Reading a minibinder's interface with a SnoaL-like protein

The binder covers a surface of helices, strand residues and loops on a SnoaL-like domain-containing protein from Alphaproteobacteria. The patch mixes nonpolar side chains with polar and charged ones. An 88-residue minibinder lays its first helix across it, with a loop alongside. All structures and effects described here are model predictions, untested by experiment.

Target sequence: MTIDAKTFIDALRTLEDNSDVEPIAALFADGAEISNPLVEHGGRDGAAAFWTAYRGTFDSIHSEFRNIVEQDGVALLEWVSEGSVDGKDVRYGGVSVIESGERGITVFRTYFDPAKIGRVMSADVG

Starting binder sequence: SKEKKEKRNWILFEMRYALKDYKAQGEVKGVDKDLIEKYADEIKALLKKASDNEDDDDLLIEVKDKLEEMAKALGVKSGFDLDELMYN

Each design makes replacements in the baseline, the best binder so far, and is compared with it. Replaced residues always belong to the binder.

1. The first design changes E to W at position 6 and D to V at position 21, both in the first helix. E6 rests against the target's R119, and D21 hydrogen-bonds to its H41. Is the pair tolerated without loss of affinity? Prediction: No, much affinity is lost, and no reliable bound arrangement emerges. Valine cannot make the side-chain hydrogen bond and tryptophan adds considerable bulk, so either could be responsible.

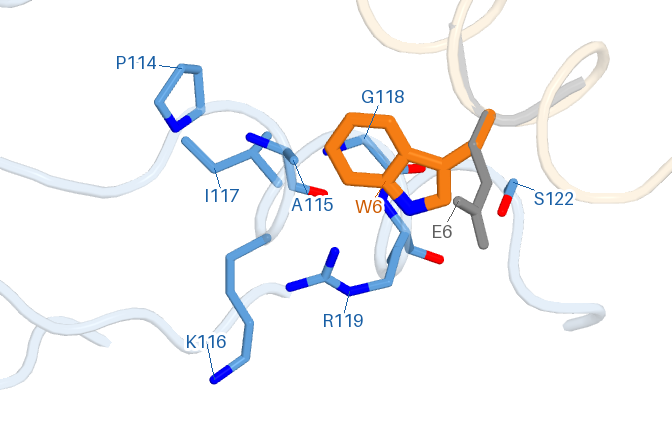
E to W at position 6 near the target's G118, R119 and S122, with the old side chain gray, the new one orange and target residues blue. Throughout, dashed lines are the polar contacts of just the one model drawn; some don't hold up in repeat predictions, and the text doesn't count them.

2. G to Q at position 79 alters a loop residue that only grazes the target's L38. Is this variant a stronger or weaker binder than the baseline? Prediction: Stronger. Q79 lies against the target's V39 and E40 and hydrogen-bonds to the E40 backbone. Glutamine probably supplies reach and a polar group that glycine lacks. This design becomes the baseline.

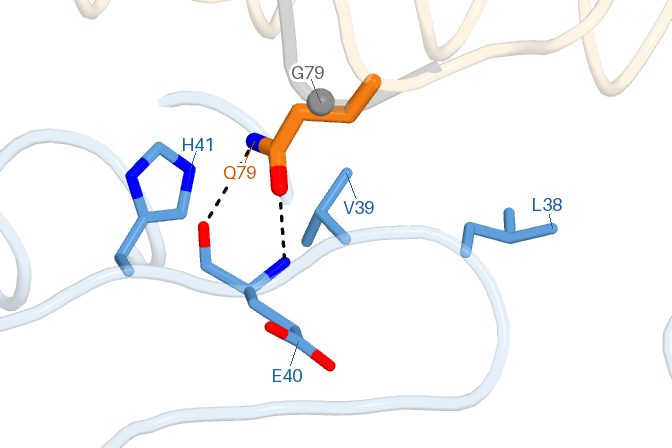
G to Q at position 79, beside the target's L38, V39, E40 and H41.

3. D21 hydrogen-bonds to the target's H41. Does D to E at position 21 reduce the binder's affinity? Prediction: Yes, sharply, leaving no dependable model of the complex. The charge is unchanged, so the extra methylene probably puts the carboxylate in the wrong place for the histidine.

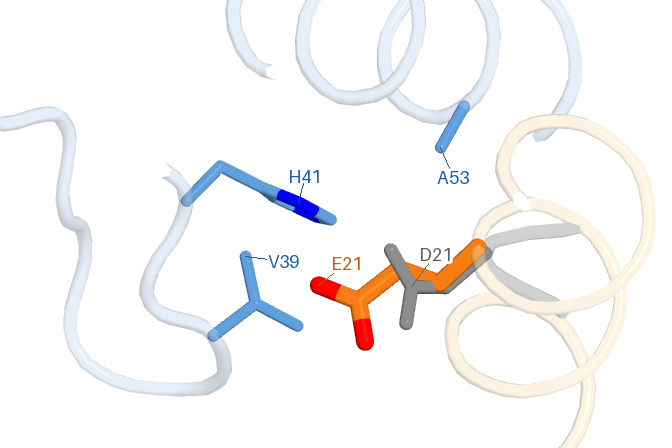
D to E at position 21, with the target's V39, H41 and A53.

4. F13, in the first helix, sits among the target's T57, F58, V85 and I117. Would F to M at position 13 be a gain or a loss for binding? Prediction: A large loss, with the binder's placement uncertain. Methionine is also nonpolar, but its flexible chain may fill this pocket less well than a flat, rigid ring.

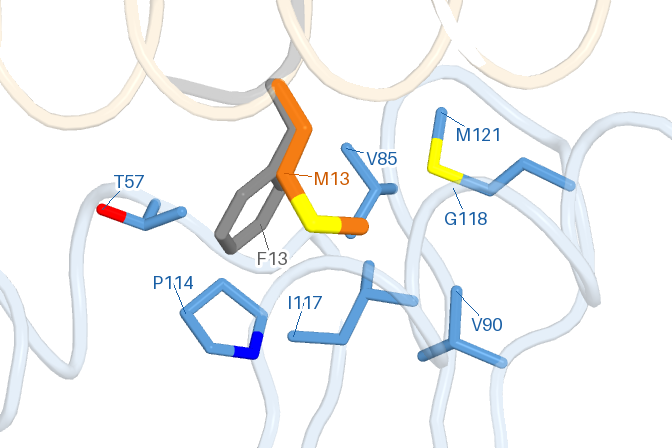
F to M at position 13, among the target's T57, V85, I117 and M121.

5. This design combines E to R at position 6, Y to L at position 17 and V to R at position 28, all in the first helix. On the target, E6 meets R119 and S122, Y17 hydrogen-bonds to N36 and covers L38 and V39, and V28 touches D45, A48 and A49. Is the set tolerated? Prediction: No, affinity falls steeply and no convincing complex forms. Possible causes include the missing tyrosine hydroxyl, repulsion from the target's R119, and crowding at position 28.

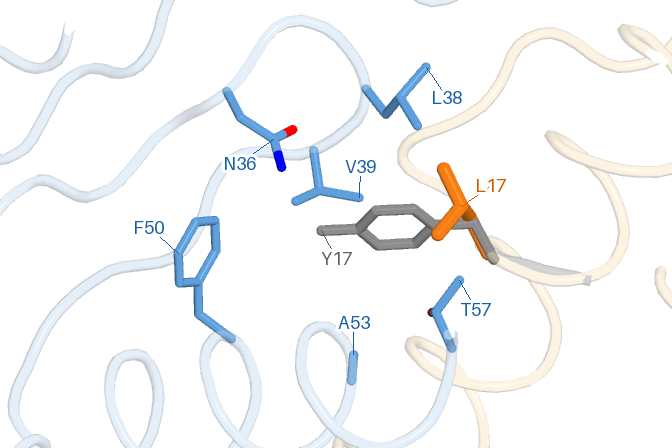
Y to L at position 17, near the target's N36, L38 and V39.

6. The next replacements are F to Y at position 13, Y to F at position 17 and K to P at position 20. F13 fills its pocket, Y17 bonds to the target's N36, and K20 lies over its A53, G56 and T57. Is the variant stronger or weaker? Prediction: Much weaker. Y13 keeps only I117 of its former partners and meets M121. F17 touches the target's L38 and T57 without the N36 bond, and P20 makes scant contact. The binder's R16 also loses its bond to the T57 backbone. Proline may distort the helix, though the relocated hydroxyl could matter too.

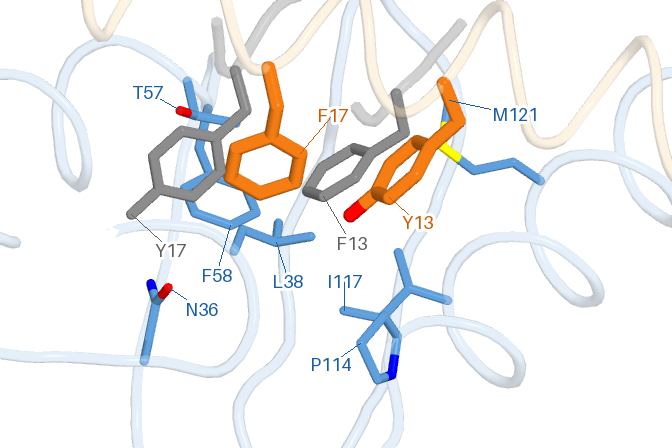
Y to F at position 17 and F to Y at position 13, with the target's N36, L38, I117 and M121.

7. The loop residue K77 just brushes the target's E40. Does K to H at position 77 reduce affinity? Prediction: Yes, greatly, and the binder finds no clear placement. So light a contact does not explain this, although lost charge attraction or an altered loop shape might contribute.

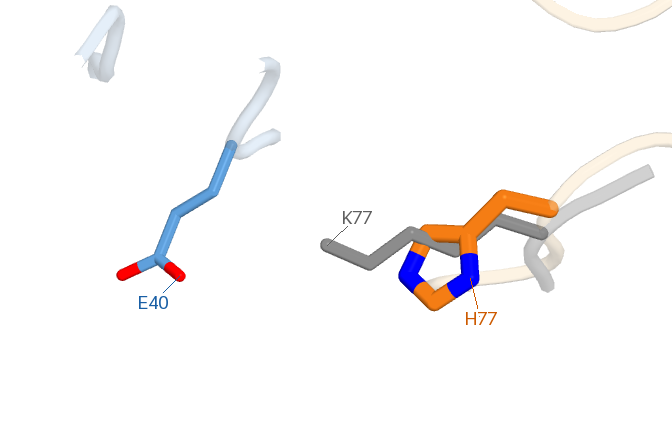
K to H at position 77, beside the target's E40.

8. F to W at position 13 comes with F to L at position 80. F13 occupies the pocket by the target's F58, while the loop residue F80 leans on its L38 and V39. Would the pair be a gain or a loss? Prediction: A heavy loss, without a trustworthy bound structure. Tryptophan may overfill the pocket, or leucine may give the loop too little surface.

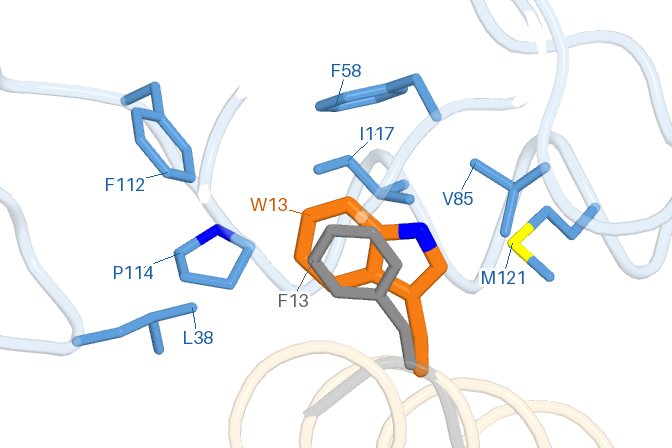
F to W at position 13, among the target's L38, F58, V85 and I117.

9. Here the replacements are E to D at position 6, F to M at position 13 and Q to R at position 79. On the target, E6 touches R119 and S122, F13 fills the pocket, and Q79 bonds to the E40 backbone. Are they tolerated? Prediction: No, affinity drops far and the complex is unresolved. M13 alone has this effect in design 4, so little can be inferred about the other two.

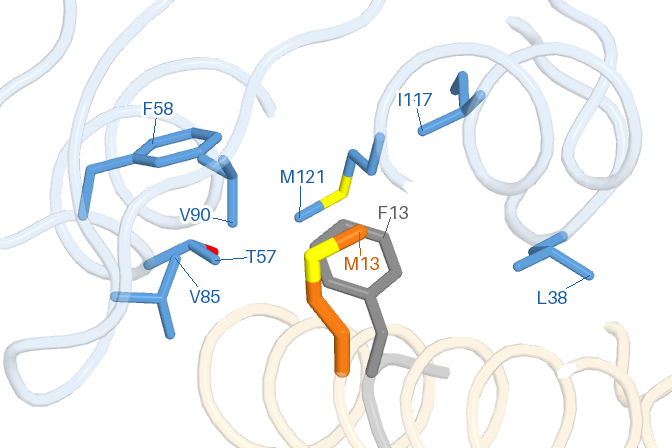
F to M at position 13, with the target's T57, F58, V85 and I117.

10. This design changes K to E at position 5, Y to M at position 17 and A to K at position 24, along the first helix. K5's backbone bonds to the target's S122, Y17 bonds to its N36, and A24 fits against its A49, T52 and A53. Is the variant stronger or weaker? Prediction: Far weaker, with no reliable docking. Methionine lacks tyrosine's ring and hydroxyl, and lysine may not fit where alanine does, but the effects cannot be separated.

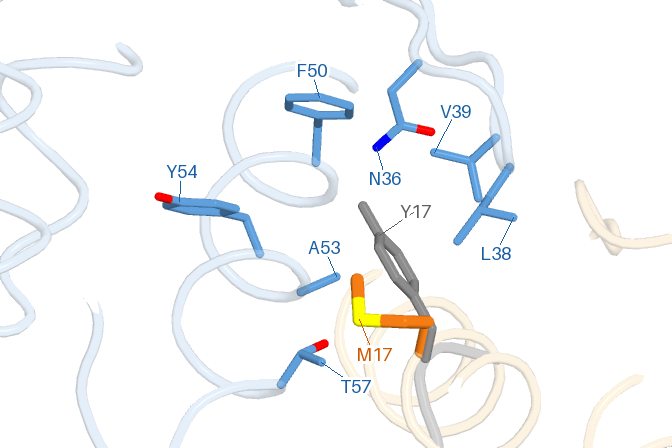
Y to M at position 17, near the target's N36, L38 and V39.

11. E14, in the first helix, touches the target's L38, and K20 covers its A53, G56 and T57. Do E to D at position 14 and K to R at position 20 reduce affinity? Prediction: Yes, severely. D14 hardly reaches L38, and R20 retains only T57. The binder's F13 gains the target's L38 and G118 but loses T57, while the binder's N9 and R16 lose hydrogen bonds. Although both charges are conserved, the helix appears to shift.

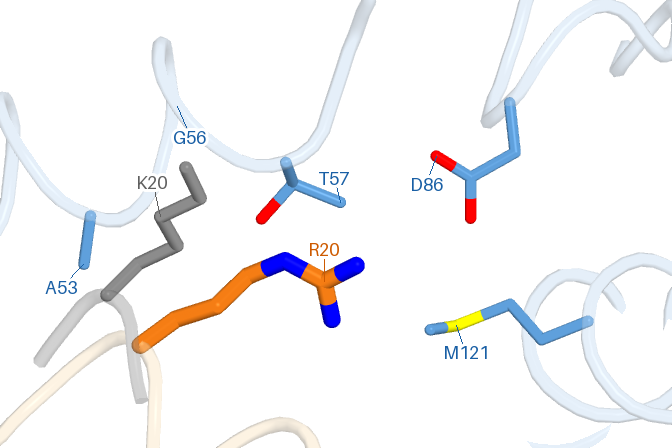
K to R at position 20, by the target's A53, G56 and T57.

12. E6 meets the target's R119 and S122, and Y17 spans its N36, L38 and V39. Would E to Q at position 6 with Y to W at position 17 be a gain or a loss? Prediction: A major loss, with no settled binding position. Tryptophan's larger ring probably cannot reproduce tyrosine's bond to N36, though the lost charge at position 6 may contribute.

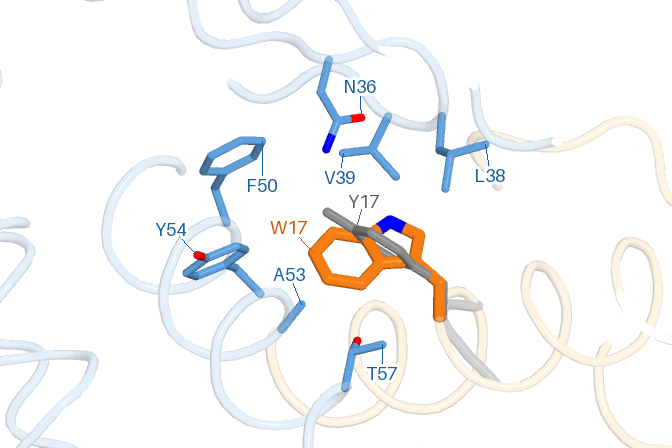
Y to W at position 17, with the target's N36, L38, V39 and F50.

13. This design joins K to Q at position 5, F to Y at position 13 and A to W at position 24. On the target, K5 bonds to S122, F13 sits by F58, and A24 faces A49, T52 and A53. Is the combination tolerated? Prediction: No, affinity falls a long way and the docking is unreliable. A hydroxyl in a largely nonpolar pocket and a bulky ring in a tight space are both plausible causes.

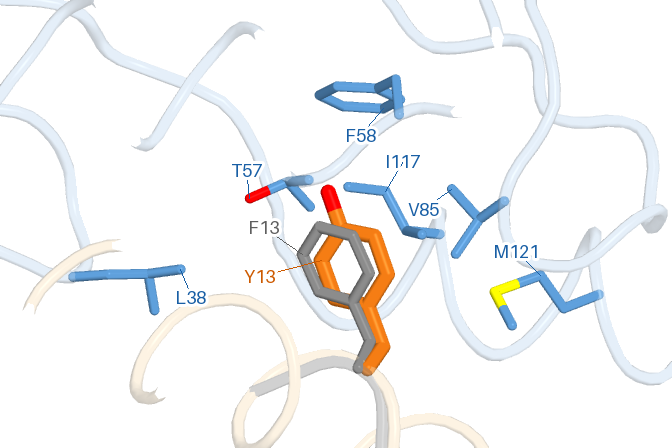
F to Y at position 13, among the target's T57, F58, V85 and I117.

14. K to N at position 20 accompanies M to I at position 86. K20 lies on the target's A53, G56 and T57, while M86, in the binder's fourth helix, has no lasting target contact. Is the variant stronger or weaker? Prediction: Much stronger. N20 touches the target's A53 and G56, and I86 stays off the interface. The binder's N9 gains a hydrogen bond to the target's K88 and contact with M121, though its R16 and F80 lose some packing. A shorter side chain may seat the helix better, or isoleucine may act through the fold. Both replacements enter the baseline.

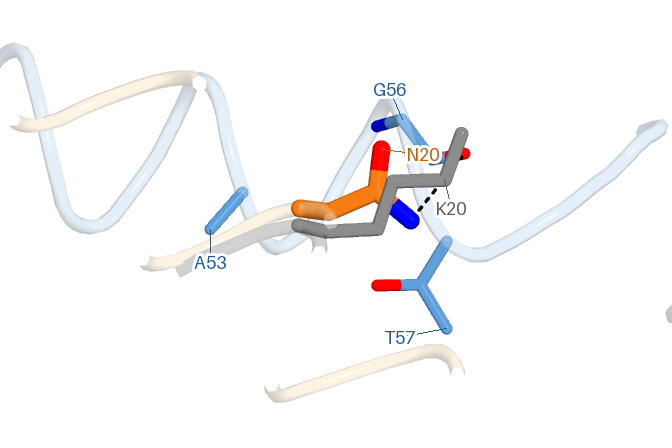
K to N at position 20, over the target's A53, G56 and T57.

15. K5 now only skims the target's S122, and F13 still contacts its T57, F58, V85 and I117. Do K to T at position 5 and F to V at position 13 reduce affinity? Prediction: Yes, by a wide margin. T5 has no steady partner, and V13 reaches only F58 and V85. The binder's E54 gains a salt bridge to the target's K88, but its N9 loses K88 and M121. An underfilled pocket is a likely cause.

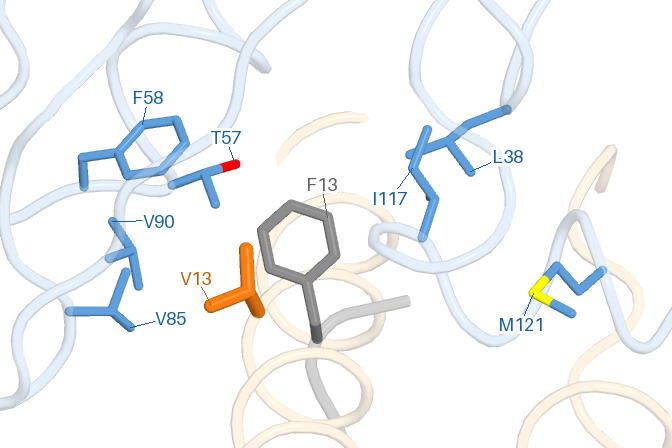
F to V at position 13, with the target's T57, F58, V85 and I117.

16. The replacements are N to D at position 20, Q to L at position 25 and Q to L at position 79. On the target, N20 touches A53 and G56, the helix residue Q25 touches H41, and Q79 bonds to the E40 backbone. Would they be a gain or a loss? Prediction: A large loss, with no credible complex. Three neutral amides disappear together, so lost polar interactions or the added charge could be responsible.

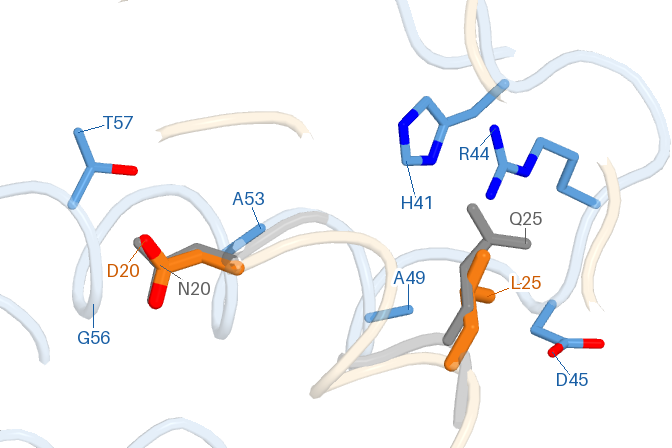
N to D at position 20 and Q to L at position 25, near the target's H41, A53 and G56.

17. This design changes E to N at position 6, R to K at position 16 and N to Y at position 20, all in the first helix. On the target, E6 meets G118, R119 and S122, R16 forms a salt bridge with D86, and N20 touches A53 and G56. Is the set tolerated? Prediction: Yes, with affinity about unchanged. N6 hydrogen-bonds to S122, K16 keeps the salt bridge, and Y20 covers A53, G56 and T57. Preserved key contacts may explain the tie, and the baseline stays.

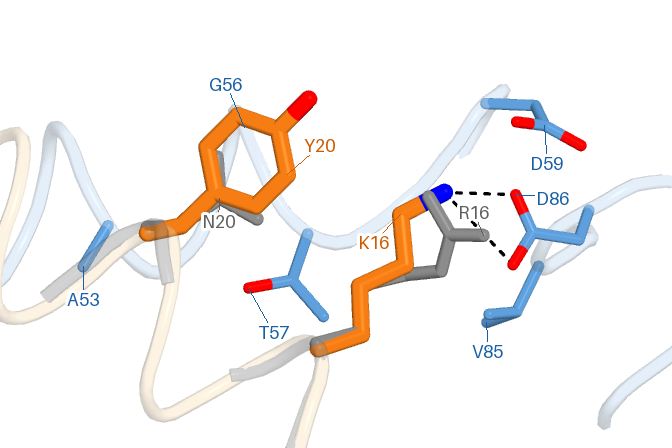
R to K at position 16 and N to Y at position 20, with the target's G56, T57 and D86.

18. W to T at position 10, E to I at position 14 and R to K at position 16 all fall in the first helix. W10 touches the target's L38, P114 and I117, E14 its L38, and R16 pairs with its D86. Is the variant stronger or weaker? Prediction: Stronger. T10 keeps only P114, I14 rests on L38, and K16 retains the salt bridge. The binder's Y17 gains the target's A53. Isoleucine plausibly suits a leucine neighbor better than glutamate does, but no replacement is isolated. All three are carried forward.

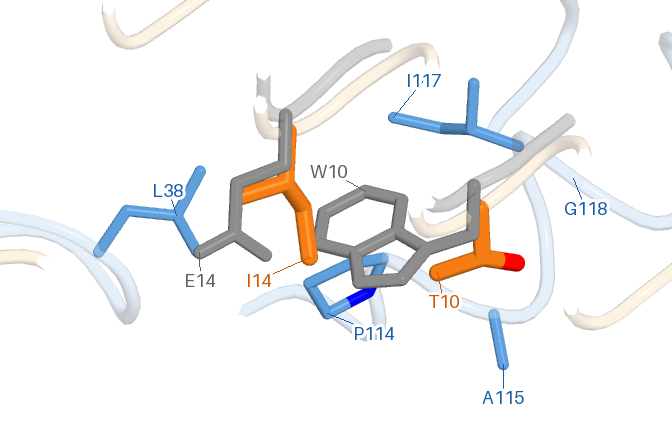
W to T at position 10 and E to I at position 14, by the target's L38, P114 and I117.

Design 18 is the best overall, with a confidently modelled interface and far stronger predicted binding than the start. It carries T10, I14, K16, N20, Q79 and I86.

Final binder sequence: SKEKKEKRNTILFIMKYALNDYKAQGEVKGVDKDLIEKYADEIKALLKKASDNEDDDDLLIEVKDKLEEMAKALGVKSQFDLDELIYN

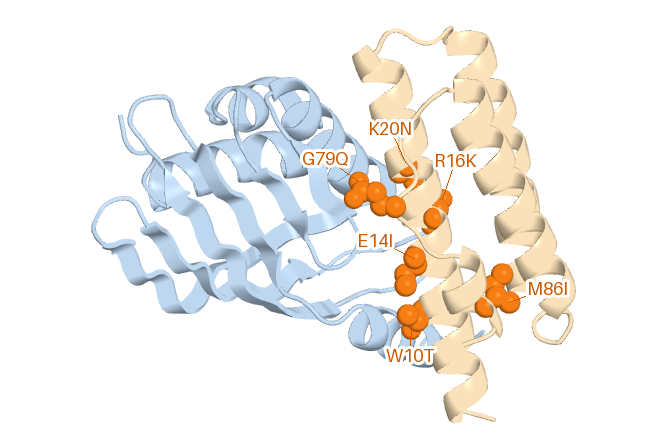
The final complex, with the target pale blue, the binder pale orange and side chains that differ from the start as orange spheres.

The predictions favor a first helix that holds phenylalanine at position 13 against the target's T57, F58, V85 and I117, and aspartate at position 21 by its H41. Even a conservative replacement at either site is predicted to cost heavily. They also favor Y17, whose hydroxyl can bond to the target's N36, and small residues at positions 24 and 28 facing its A49, although these sites change only in combinations. In the loop, Q79 is favored for reaching the target's E40 backbone, with K77 and F80 retained.

Elsewhere there is more freedom. Position 16 accepts lysine or arginine opposite the target's D86, and the best design pairs a small residue at position 10 with a nonpolar one at 14, by the target's L38. Position 20 accommodates asparagine or tyrosine, whereas proline, arginine and aspartate appear only in combinations predicted to bind far more weakly. Avoid assuming that matching charge or hydrophobicity is enough: at the central contacts, the predictions favor a particular length and shape.